User: The target is an ABM domain-containing protein: MIGVVATLKVQPAKAAEFEKVFLDLAAKVKANEPGCLVYQLTRSKTEEGVYKVLELYASMDALKHHGGTDYFKAAGAAMGPTMAGAPVIEYLDAVE

The starting nanobody, numbered sequentially along its chain, is: QVQLVESGGGVVQPGRSLRLSCAASGFSISDNDTGWYRQAPGKQRELVASINFITDIPNYADSVKGRFTISRDNSKNTMYLQMNSLKPEDTAVYYCAKLAARTDRVYAEYWGQGTQVTVSS

The predicted pose of the binder on its target:
């Protein structure tokens, strides 16, 4: 299993717009991707506008499938104007 | 073992273009984030372009945005940096890198030896 922690920096004035787009994306991921085991948006408790996405995929192929979906690409385009910086993506091996 | 070999550097006049290549071995660029750093004389290395292997979305430093394009050929395990509208400020050694992240910081896990780009009249 492959873990992902994505750090997203969002313009604070656009956080509600970002969260709406992301939560719509998350619903589609949960509905269409059986290989995505965890897909959770979280807010930093200390840094305004900073989010962590906590993700778990059954395989590298499941992770690559996620990145290639039309709805993921559409959500990325919709979230772009809300961003305050480049995402930072950390990849992790699950301990099994 | 991981190796990264840059090529395509040289001396060019301002306003011209160069294309850098990076041949990777010991890892797959289709499974890893990769990017390009540069180091000008007397300055710290800076990340100028990166590409996410999942989404293929690139990110650029503000100083090169609109002029530089990062790309990959996964079948050749090779990545590229197209550098257009070159300025004297772009003079640096350019390094390709296998990227990793820790907490909220991107860093180079492995670097190439670098290729010199010199922009002067």
């Amino acid at each position: 299993m492959i873990g992902v922690v994505a750090t997203l920096k969002v313009q604070p004035a656009k956080a509600a717009e970002f969260e709406k787009v992301f939560l719509d994306l998350a619903a589609k991921v949960k509905a269409n991707e059986p290989g995505c085991l965890v897909y959770q948006l979280t807010r930093s408790k200390t840094e305004e506008g900073v989010y962590k996405v906590l993700e778990l995929y059954a395989s590298m192929d499941a992770l690559k499938h996620h990145g290639g979906t039309d709805y993921f690409k559409a959500a990325g385009a919709a979230m772009g104007p809300t961003m305050a910086g480049a995402p930072v993506i950390e990849y992790l091996d699950a301990v099994e | 073992q991981v190796q990264l070999v840059e090529s395509g550097g040289g001396v060019v006049q301002p306003g011209r273009s160069l294309r850098l290549s990076c041949a990777a071995s010991g890892f797959s660029i289709s499974d890893n984030d990769t990017g390009w750093y540069r180091q000008a004389p007397g300055k710290q290395r800076e990340l100028v372009a990166s590409i996410n292997f999942i989404t293929d979305i690139p990110n650029y430093a503000d100083s090169v945005k609109g002029r530089f394009t990062i790309s990959r050929d996964n079948s050749k395990n090779t990545m590229y940096l197209q550098m257009n509208s070159l300025k004297p400020e772009d003079t640096a050694v350019y390094y390709c890198a296998k990227l990793a992240a820790r907490t909220d910081r991107v860093y180079a896990e492995y670097w190439g030896q670098g290729t010199q780009v010199t922009v002067s009249s």

Reply: Every structure and effect on binding described here is a computed prediction, not a measurement.

User: What happens when the binder's Asn52 goes to Leu and Thr55 to Gly?

Reply: The variant is a far better predicted binder and becomes the template, the design that further changes build on. In CDR2, position 52 trades a hydrogen bond to target Tyr91 for hydrophobic packing against target Ile89. Thr55 rests on target Phe72, whereas Gly55 only grazes it and Gly67, and the binder's Ile54 and Ile57 now reach that ring. Removing the side chain may let the loop settle closer, though neither change can be credited alone.

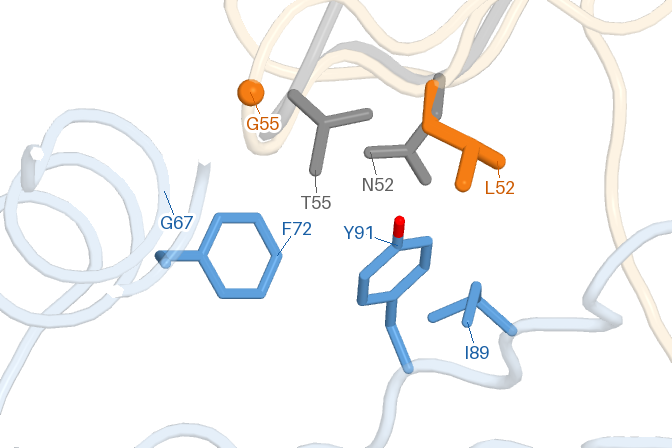
Asn52 to Leu and Thr55 to Gly, with old side chains gray, new ones orange, and target Gly67, Phe72, Ile89 and Tyr91 blue. Throughout, dashed lines are the polar contacts of just the one model drawn; only those that persist from model to model count as bonds in the text.

User: What about Arg105 to Tyr, in CDR3?

Reply: Predicted binding is essentially unchanged, so the template keeps Arg105. Either side chain only brushes target Val88, which suggests that this position contributes little. The binder's Ile54 loses its contact with target Phe72 at no evident cost.

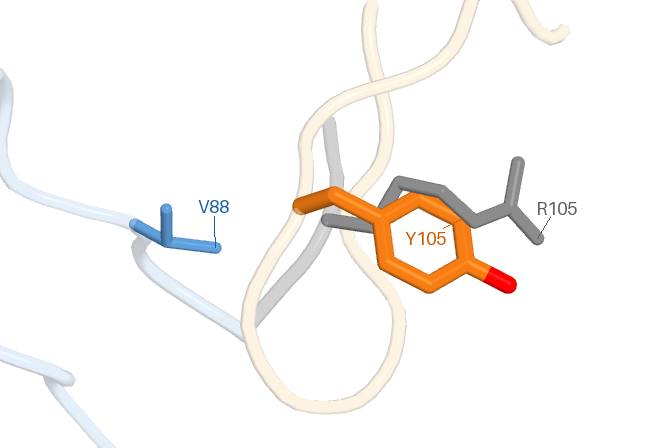
Arg105 to Tyr beside target Val88.

User: And Asp31 to Tyr with Asp33 to Trp, both in CDR1?

Reply: The pair is predicted to destabilize the complex severely. In the template, Asp31 forms a salt bridge with target Lys64, while Asp33 lies against target Tyr91 and hydrogen bonds to it. The variant cannot be placed reliably on the target, so its contacts are unknown. Lost polar pairings and added bulk are both plausible causes.

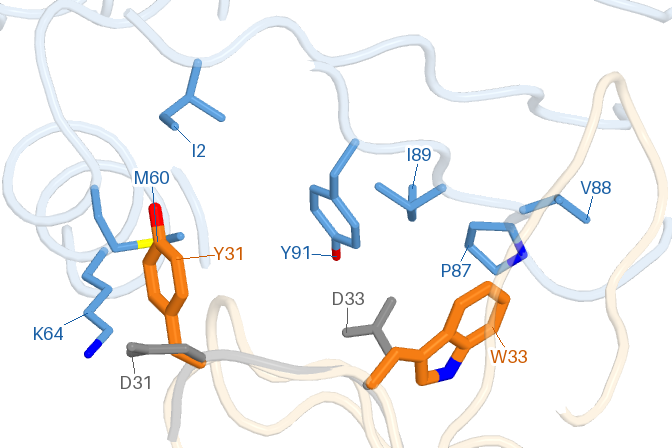
Asp31 to Tyr and Asp33 to Trp, overlaid on the template's pose near target Met60, Lys64, Ile89 and Tyr91.

User: How does Asp31 to Glu fare alongside Ile54 to Arg?

Reply: The modelled interface holds about level, and the template stays. Glu31 preserves the salt bridge to target Lys64 and packs against it and Met60. Arg54 keeps isoleucine's contacts with target Leu63 and Phe72, and adds a salt bridge to the target's Glu55, a hydrogen bond to its Tyr57 and packing on its His66 and Gly67. The cost of confining a long, charged side chain may offset these gains.

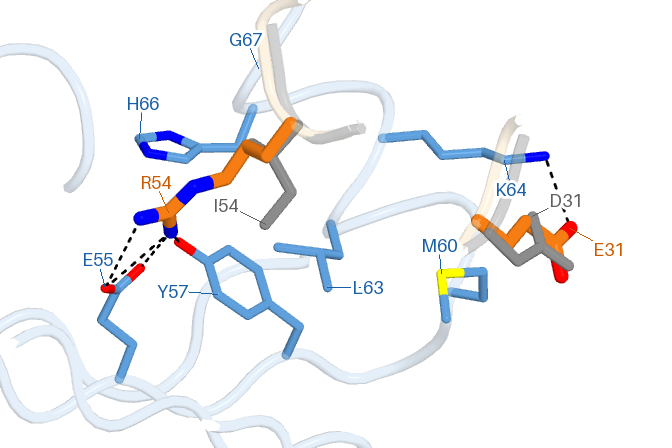
Asp31 to Glu and Ile54 to Arg among target Glu55, Tyr57, Met60, Leu63 and Lys64.

User: Suppose Asp33 goes to Leu and Gly55 to Ser.

Reply: Predicted binding is sharply reduced, and no dependable bound arrangement emerges. Leucine resembles aspartate in shape but cannot hydrogen bond to target Tyr91, and serine adds a side chain near target Gly67 and Phe72. Either could be responsible.

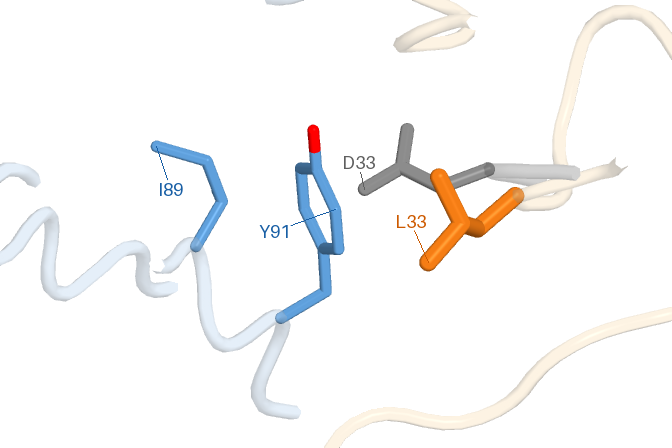
Asp33 to Leu next to target Ile89 and Tyr91.

User: What do Ile57 to Leu and Asp104 to Ile do?

Reply: Together they are expected to hurt a great deal. The template's Ile57 sits against target Phe72, and its Asp104 touches target Thr7 while lying near the like-charged target Glu47. Removing that repulsion might seem useful, yet the variant has no trustworthy placement. The acid may suit its polar surroundings, or isoleucine's shape may matter at 57.

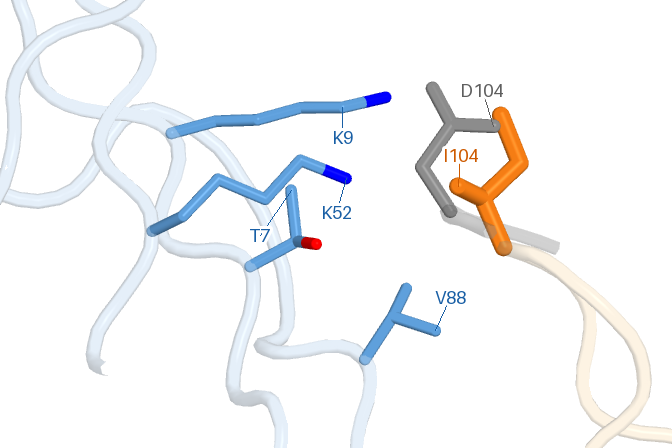
Asp104 to Ile with target Thr7, Lys9, Lys52 and Val88.

User: What about Ser30 to Asp on its own?

Reply: It is expected to be about neutral and is not carried forward. Ser30, in CDR1, hardly reaches target Lys64, whereas Asp30 forms a salt bridge with it. The binder's Asp31 already pairs with that lysine, so a second acid may add little. Binder Ile54 also slips off target Phe72.

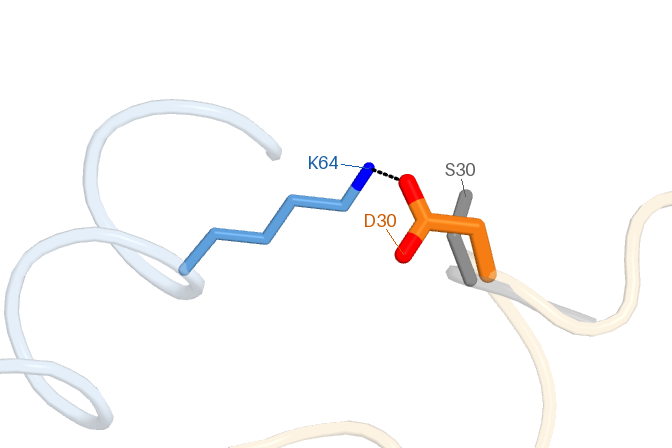
Ser30 to Asp beside target Lys64.

User: And Ser30 to Trp with Gly55 to Leu?

Reply: The modelled interface deteriorates greatly. Trp30, like serine, only skims target Lys64. Leu55 makes contacts that glycine cannot, packing against target Phe72, Pro87 and Ile89, and binder Asp31 gains packing on target Lys64. However, binder Ile57 loses target Phe72. Leucine may be displacing its neighbour, although the tryptophan could share the blame.

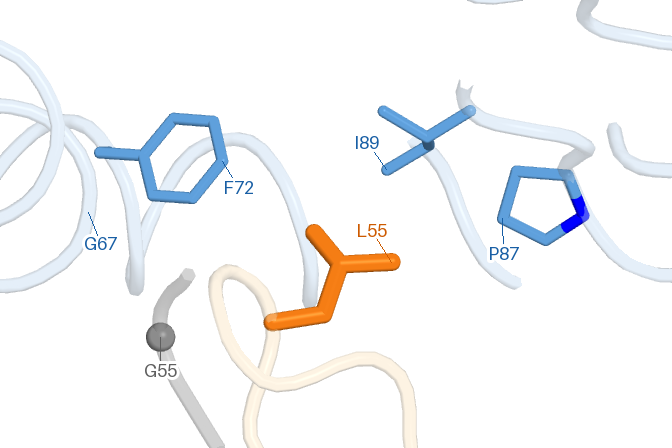
Gly55 to Leu among target Gly67, Phe72, Pro87 and Ile89.

User: What does Asp31 to Gln do by itself?

Reply: It gives a poorer predicted binder. Glutamine still lies against target Lys64 but, being neutral, cannot form aspartate's salt bridge. Since the Glu31 variant keeps the bridge and holds level, the negative charge appears to be what counts here.

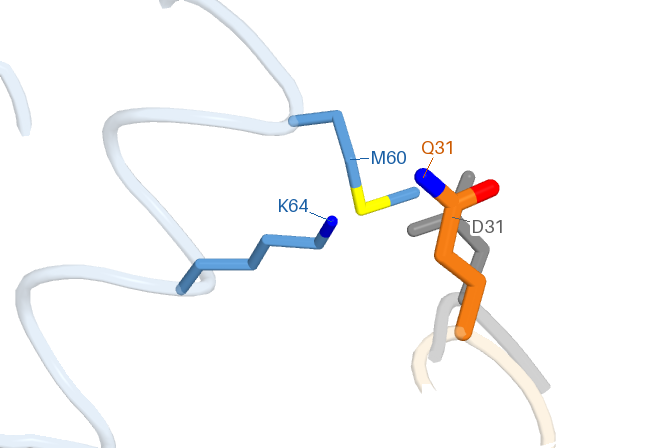
Asp31 to Gln near target Met60 and Lys64.

User: How about Asp31 to Val and Asp33 to Met?

Reply: Predicted binding is greatly reduced, and the binder's position on the target becomes uncertain. These hydrophobic side chains cannot reproduce the salt bridge to target Lys64 and are ill suited to hydrogen bonding with target Tyr91, which probably explains the loss.

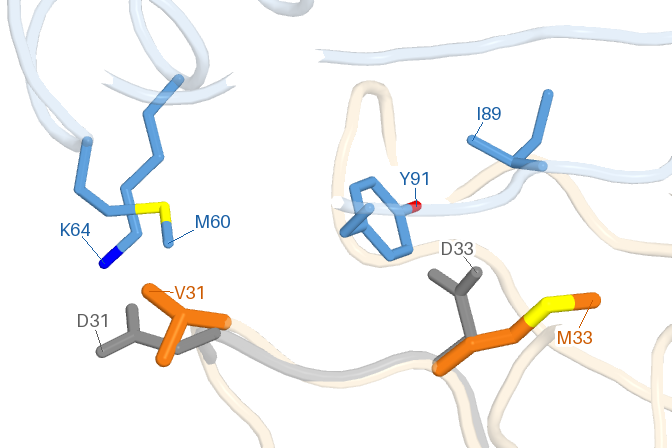
Asp31 to Val and Asp33 to Met, superimposed on the template's pose by target Met60, Lys64, Ile89 and Tyr91.

User: What happens with Phe53 to Thr, in CDR2?

Reply: This single change is predicted to destabilize the complex strongly. The phenylalanine ring packs against target Met60 and Tyr91, spanning a helix and a strand. With threonine, no convincing binding mode is found. A small polar side chain presumably cannot fill that hydrophobic space, which points to Phe53 as an anchor.

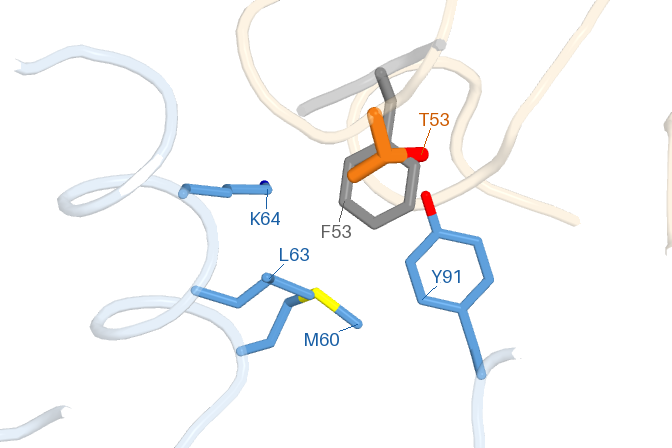
Phe53 to Thr amid target Met60, Leu63, Lys64 and Tyr91.

User: And Thr103 to Gly, in CDR3?

Reply: The modelled interface improves, and this variant becomes the template. Thr103 makes only glancing contact with target Thr7, Lys52, Val88 and Glu90. Gly103 uses its backbone to hydrogen bond with target Thr7 and Glu90, and the binder's Asp104 gains a salt bridge to target Lys9. Glycine's small size and flexibility probably let the loop lie closer to the target's strands.

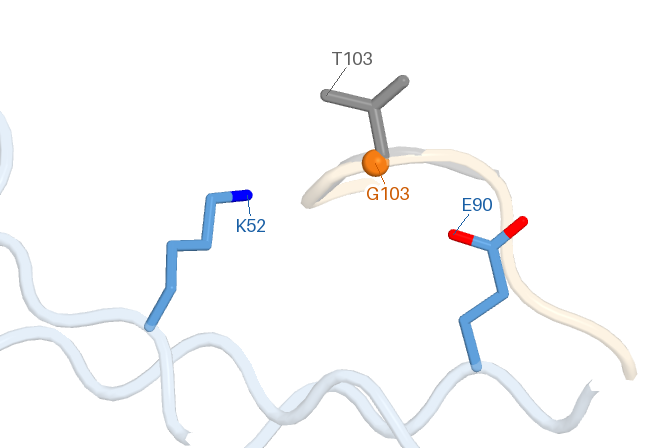
Thr103 to Gly beside target Lys52 and Glu90.

User: What comes of Ile54 to Val with Asn59 to Ile?

Reply: These CDR2 changes are expected to help, and both enter the template. Val54 keeps isoleucine's contact with target Leu63 but gives up the one with Tyr91. Asn59 rests on target Ala86, while Ile59 also covers the adjacent Pro87, and binder Asp31 gains packing against target Met60. A hydrophobic side chain plausibly suits that nonpolar stretch of target loop, but the two changes are not tested apart.

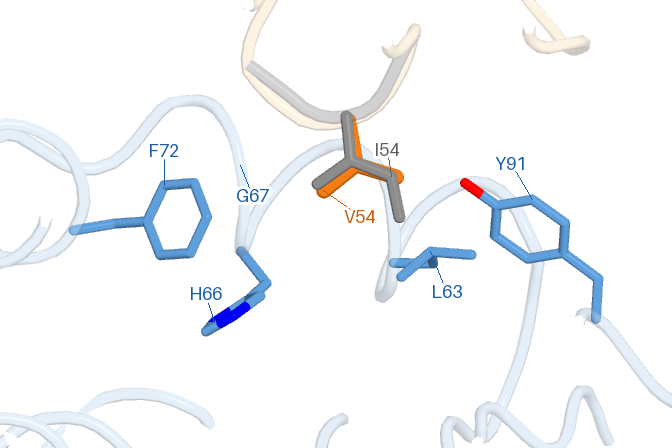
Ile54 to Val with target Leu63, His66, Gly67, Phe72 and Tyr91.

User: What about Ile59 to Met and Ala101 to Arg?

Reply: That variant is a far poorer predicted binder. Met59 holds target Pro87 but lets go of Ala86. In CDR3, Ala101 sits against target Glu90, whereas Arg101 contacts target Ile89 and hydrogen bonds to its backbone. Meanwhile, binder Asp33 loses both its hydrogen bond and its packing with target Tyr91, and binder Asp31 leaves target Met60. The longer side chains may shift the binder enough to disturb CDR1.

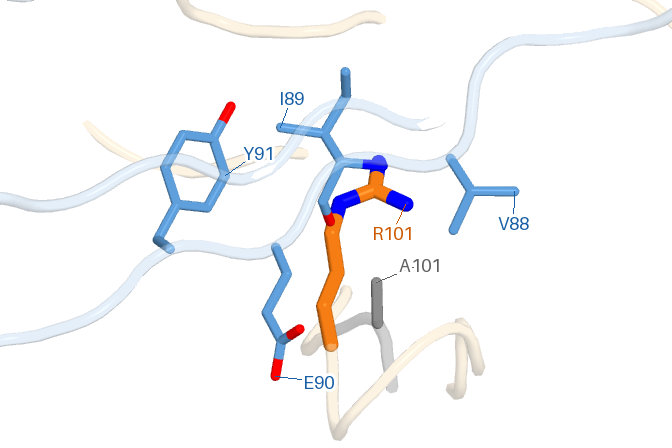
Ala101 to Arg along target Val88, Ile89, Glu90 and Tyr91.

User: And Asp33 to Tyr with Gly55 to Glu?

Reply: They are expected to hurt badly, and the prediction settles on no reliable complex. Tyrosine may be too large to mimic aspartate's hydrogen bond and packing with target Tyr91. Glutamate brings bulk and charge to where glycine just brushes target Gly67 and Phe72.

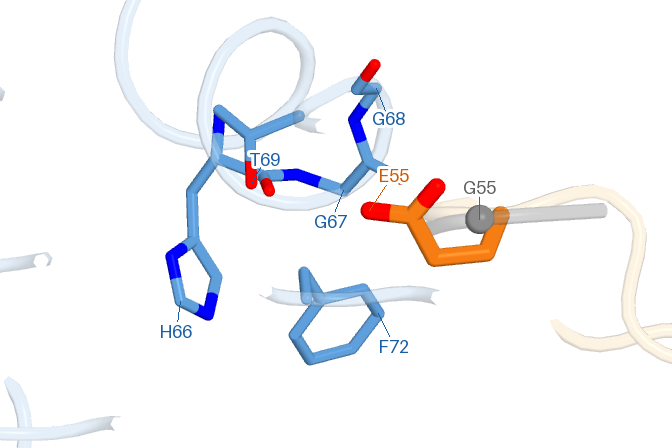
Gly55 to Glu, laid onto the template's pose near target His66, Gly67, Gly68, Thr69 and Phe72.

User: How does Asp31 to Val do with Ala101 to Arg?

Reply: The modelled interface deteriorates sharply. Val31 stays against target Met60 but forfeits the salt bridge to Lys64, and Arg101 again exchanges target Glu90 for Ile89. The binder also loses Phe53's packing on target Lys64, Gly103's hydrogen bond to target Glu90 and Asp104's contact with target Thr7. The missing charge and a displaced CDR3 could both contribute.

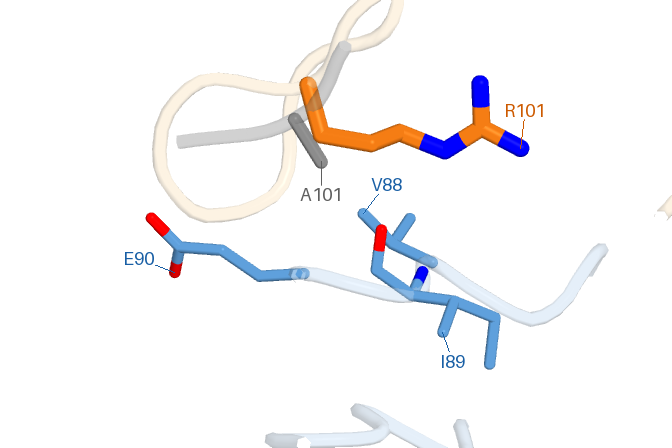
Ala101 to Arg beside target Val88, Ile89 and Glu90.

User: What if Leu52 goes to Ile and Ala101 to Met?

Reply: Predicted binding is much reduced. Both positions keep their partners, target Ile89 and Glu90 respectively, while Ile52 adds target Pro87 and Met101 adds target Val88. Yet the binder's Gly103 loses its hydrogen bond to target Glu90, its Asp104 leaves target Thr7 and its Asp31 leaves target Met60. The CDR3 losses echo the previous variant, suggesting that bulk at 101 props the loop away.

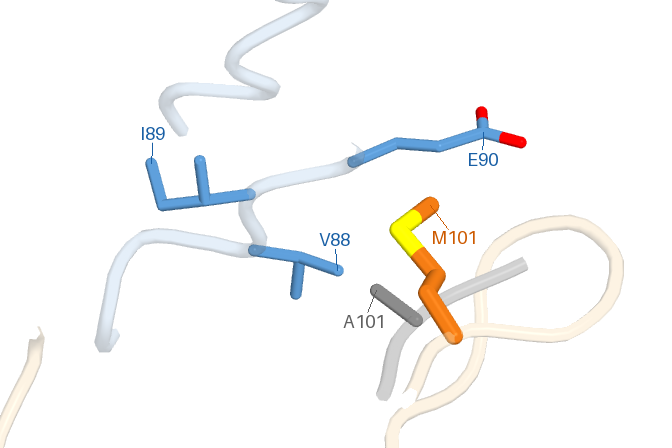
Ala101 to Met next to target Val88, Ile89 and Glu90.

User: What about Asp33 to Val with Gly55 to His?

Reply: This combination is predicted to destabilize the complex greatly, leaving its geometry too uncertain to read contacts from. Valine cannot supply aspartate's hydrogen bond to target Tyr91, and histidine may crowd target Gly67 and Phe72 where glycine fits.

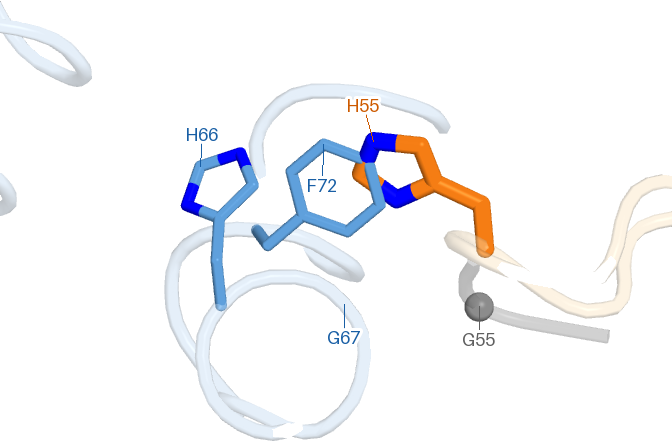
Gly55 to His, overlaid on the template's pose by target His66, Gly67 and Phe72.

User: And Arg102 to Ile, in CDR3?

Reply: Predicted binding is about unchanged, so Arg102 stays. Both residues make only marginal contact with target Glu90, so the charge seems to matter little. Binder Gly103 picks up a backbone hydrogen bond to target Thr7 without a clear benefit.

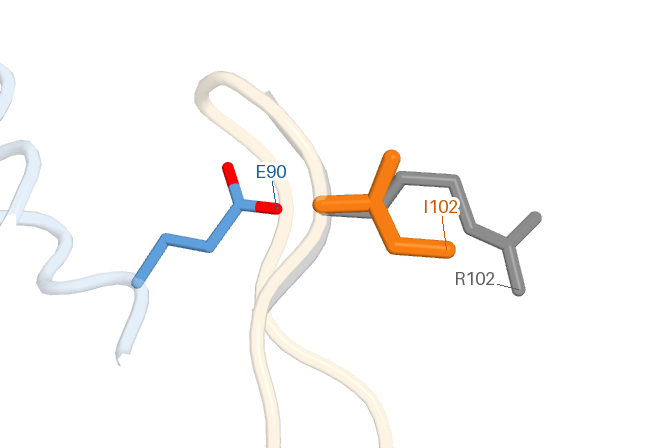
Arg102 to Ile beside target Glu90.

User: Which design ranks highest overall?

Reply: It is the template carrying Asn52 to Leu, Ile54 to Val, Thr55 to Gly, Asn59 to Ile and Thr103 to Gly, a far better predicted binder than the start: QVQLVESGGGVVQPGRSLRLSCAASGFSISDNDTGWYRQAPGKQRELVASILFVGDIPIYADSVKGRFTISRDNSKNTMYLQMNSLKPEDTAVYYCAKLAARGDRVYAEYWGQGTQVTVSS

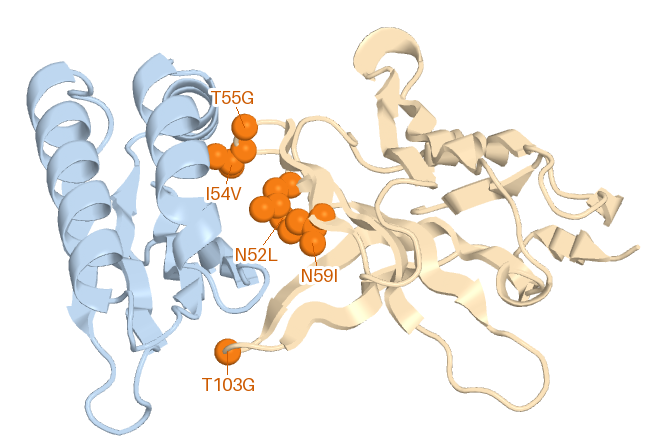
The whole final complex, with the target pale blue, the binder pale orange and side chains that differ from the start as orange spheres.

User: What does this target want from a binder?

Reply: The predictions favor a hydrophobic CDR2 with polar contacts from the other loops. The binder's large aromatic Phe53 lies against target Met60, Leu63, Lys64 and Tyr91. Aliphatic binder residues extend that patch: Leu52 on target Ile89, Val54 on target Leu63, Ile57 on target Phe72, and Ile59 on target Ala86 and Pro87.

In CDR1, they favor an acid at 31 to pair with target Lys64, and Asp33 to hydrogen bond with target Tyr91. In CDR3, the small Ala101 and Gly103 meet target Glu90, Asp104 pairs with target Lys9, and Val106 rests on target Val88. Binder positions 30, 54, 102 and 105 appear to allow some variety.

The predictions argue against neutralizing the binder's Asp31 or making its Phe53 small and polar. They also disfavor replacing its Asp33 or enlarging its Gly55 or Ala101, though that evidence comes entirely from paired changes. Extra contacts from a bigger side chain are not expected to help when they cost the contacts its neighbours already make.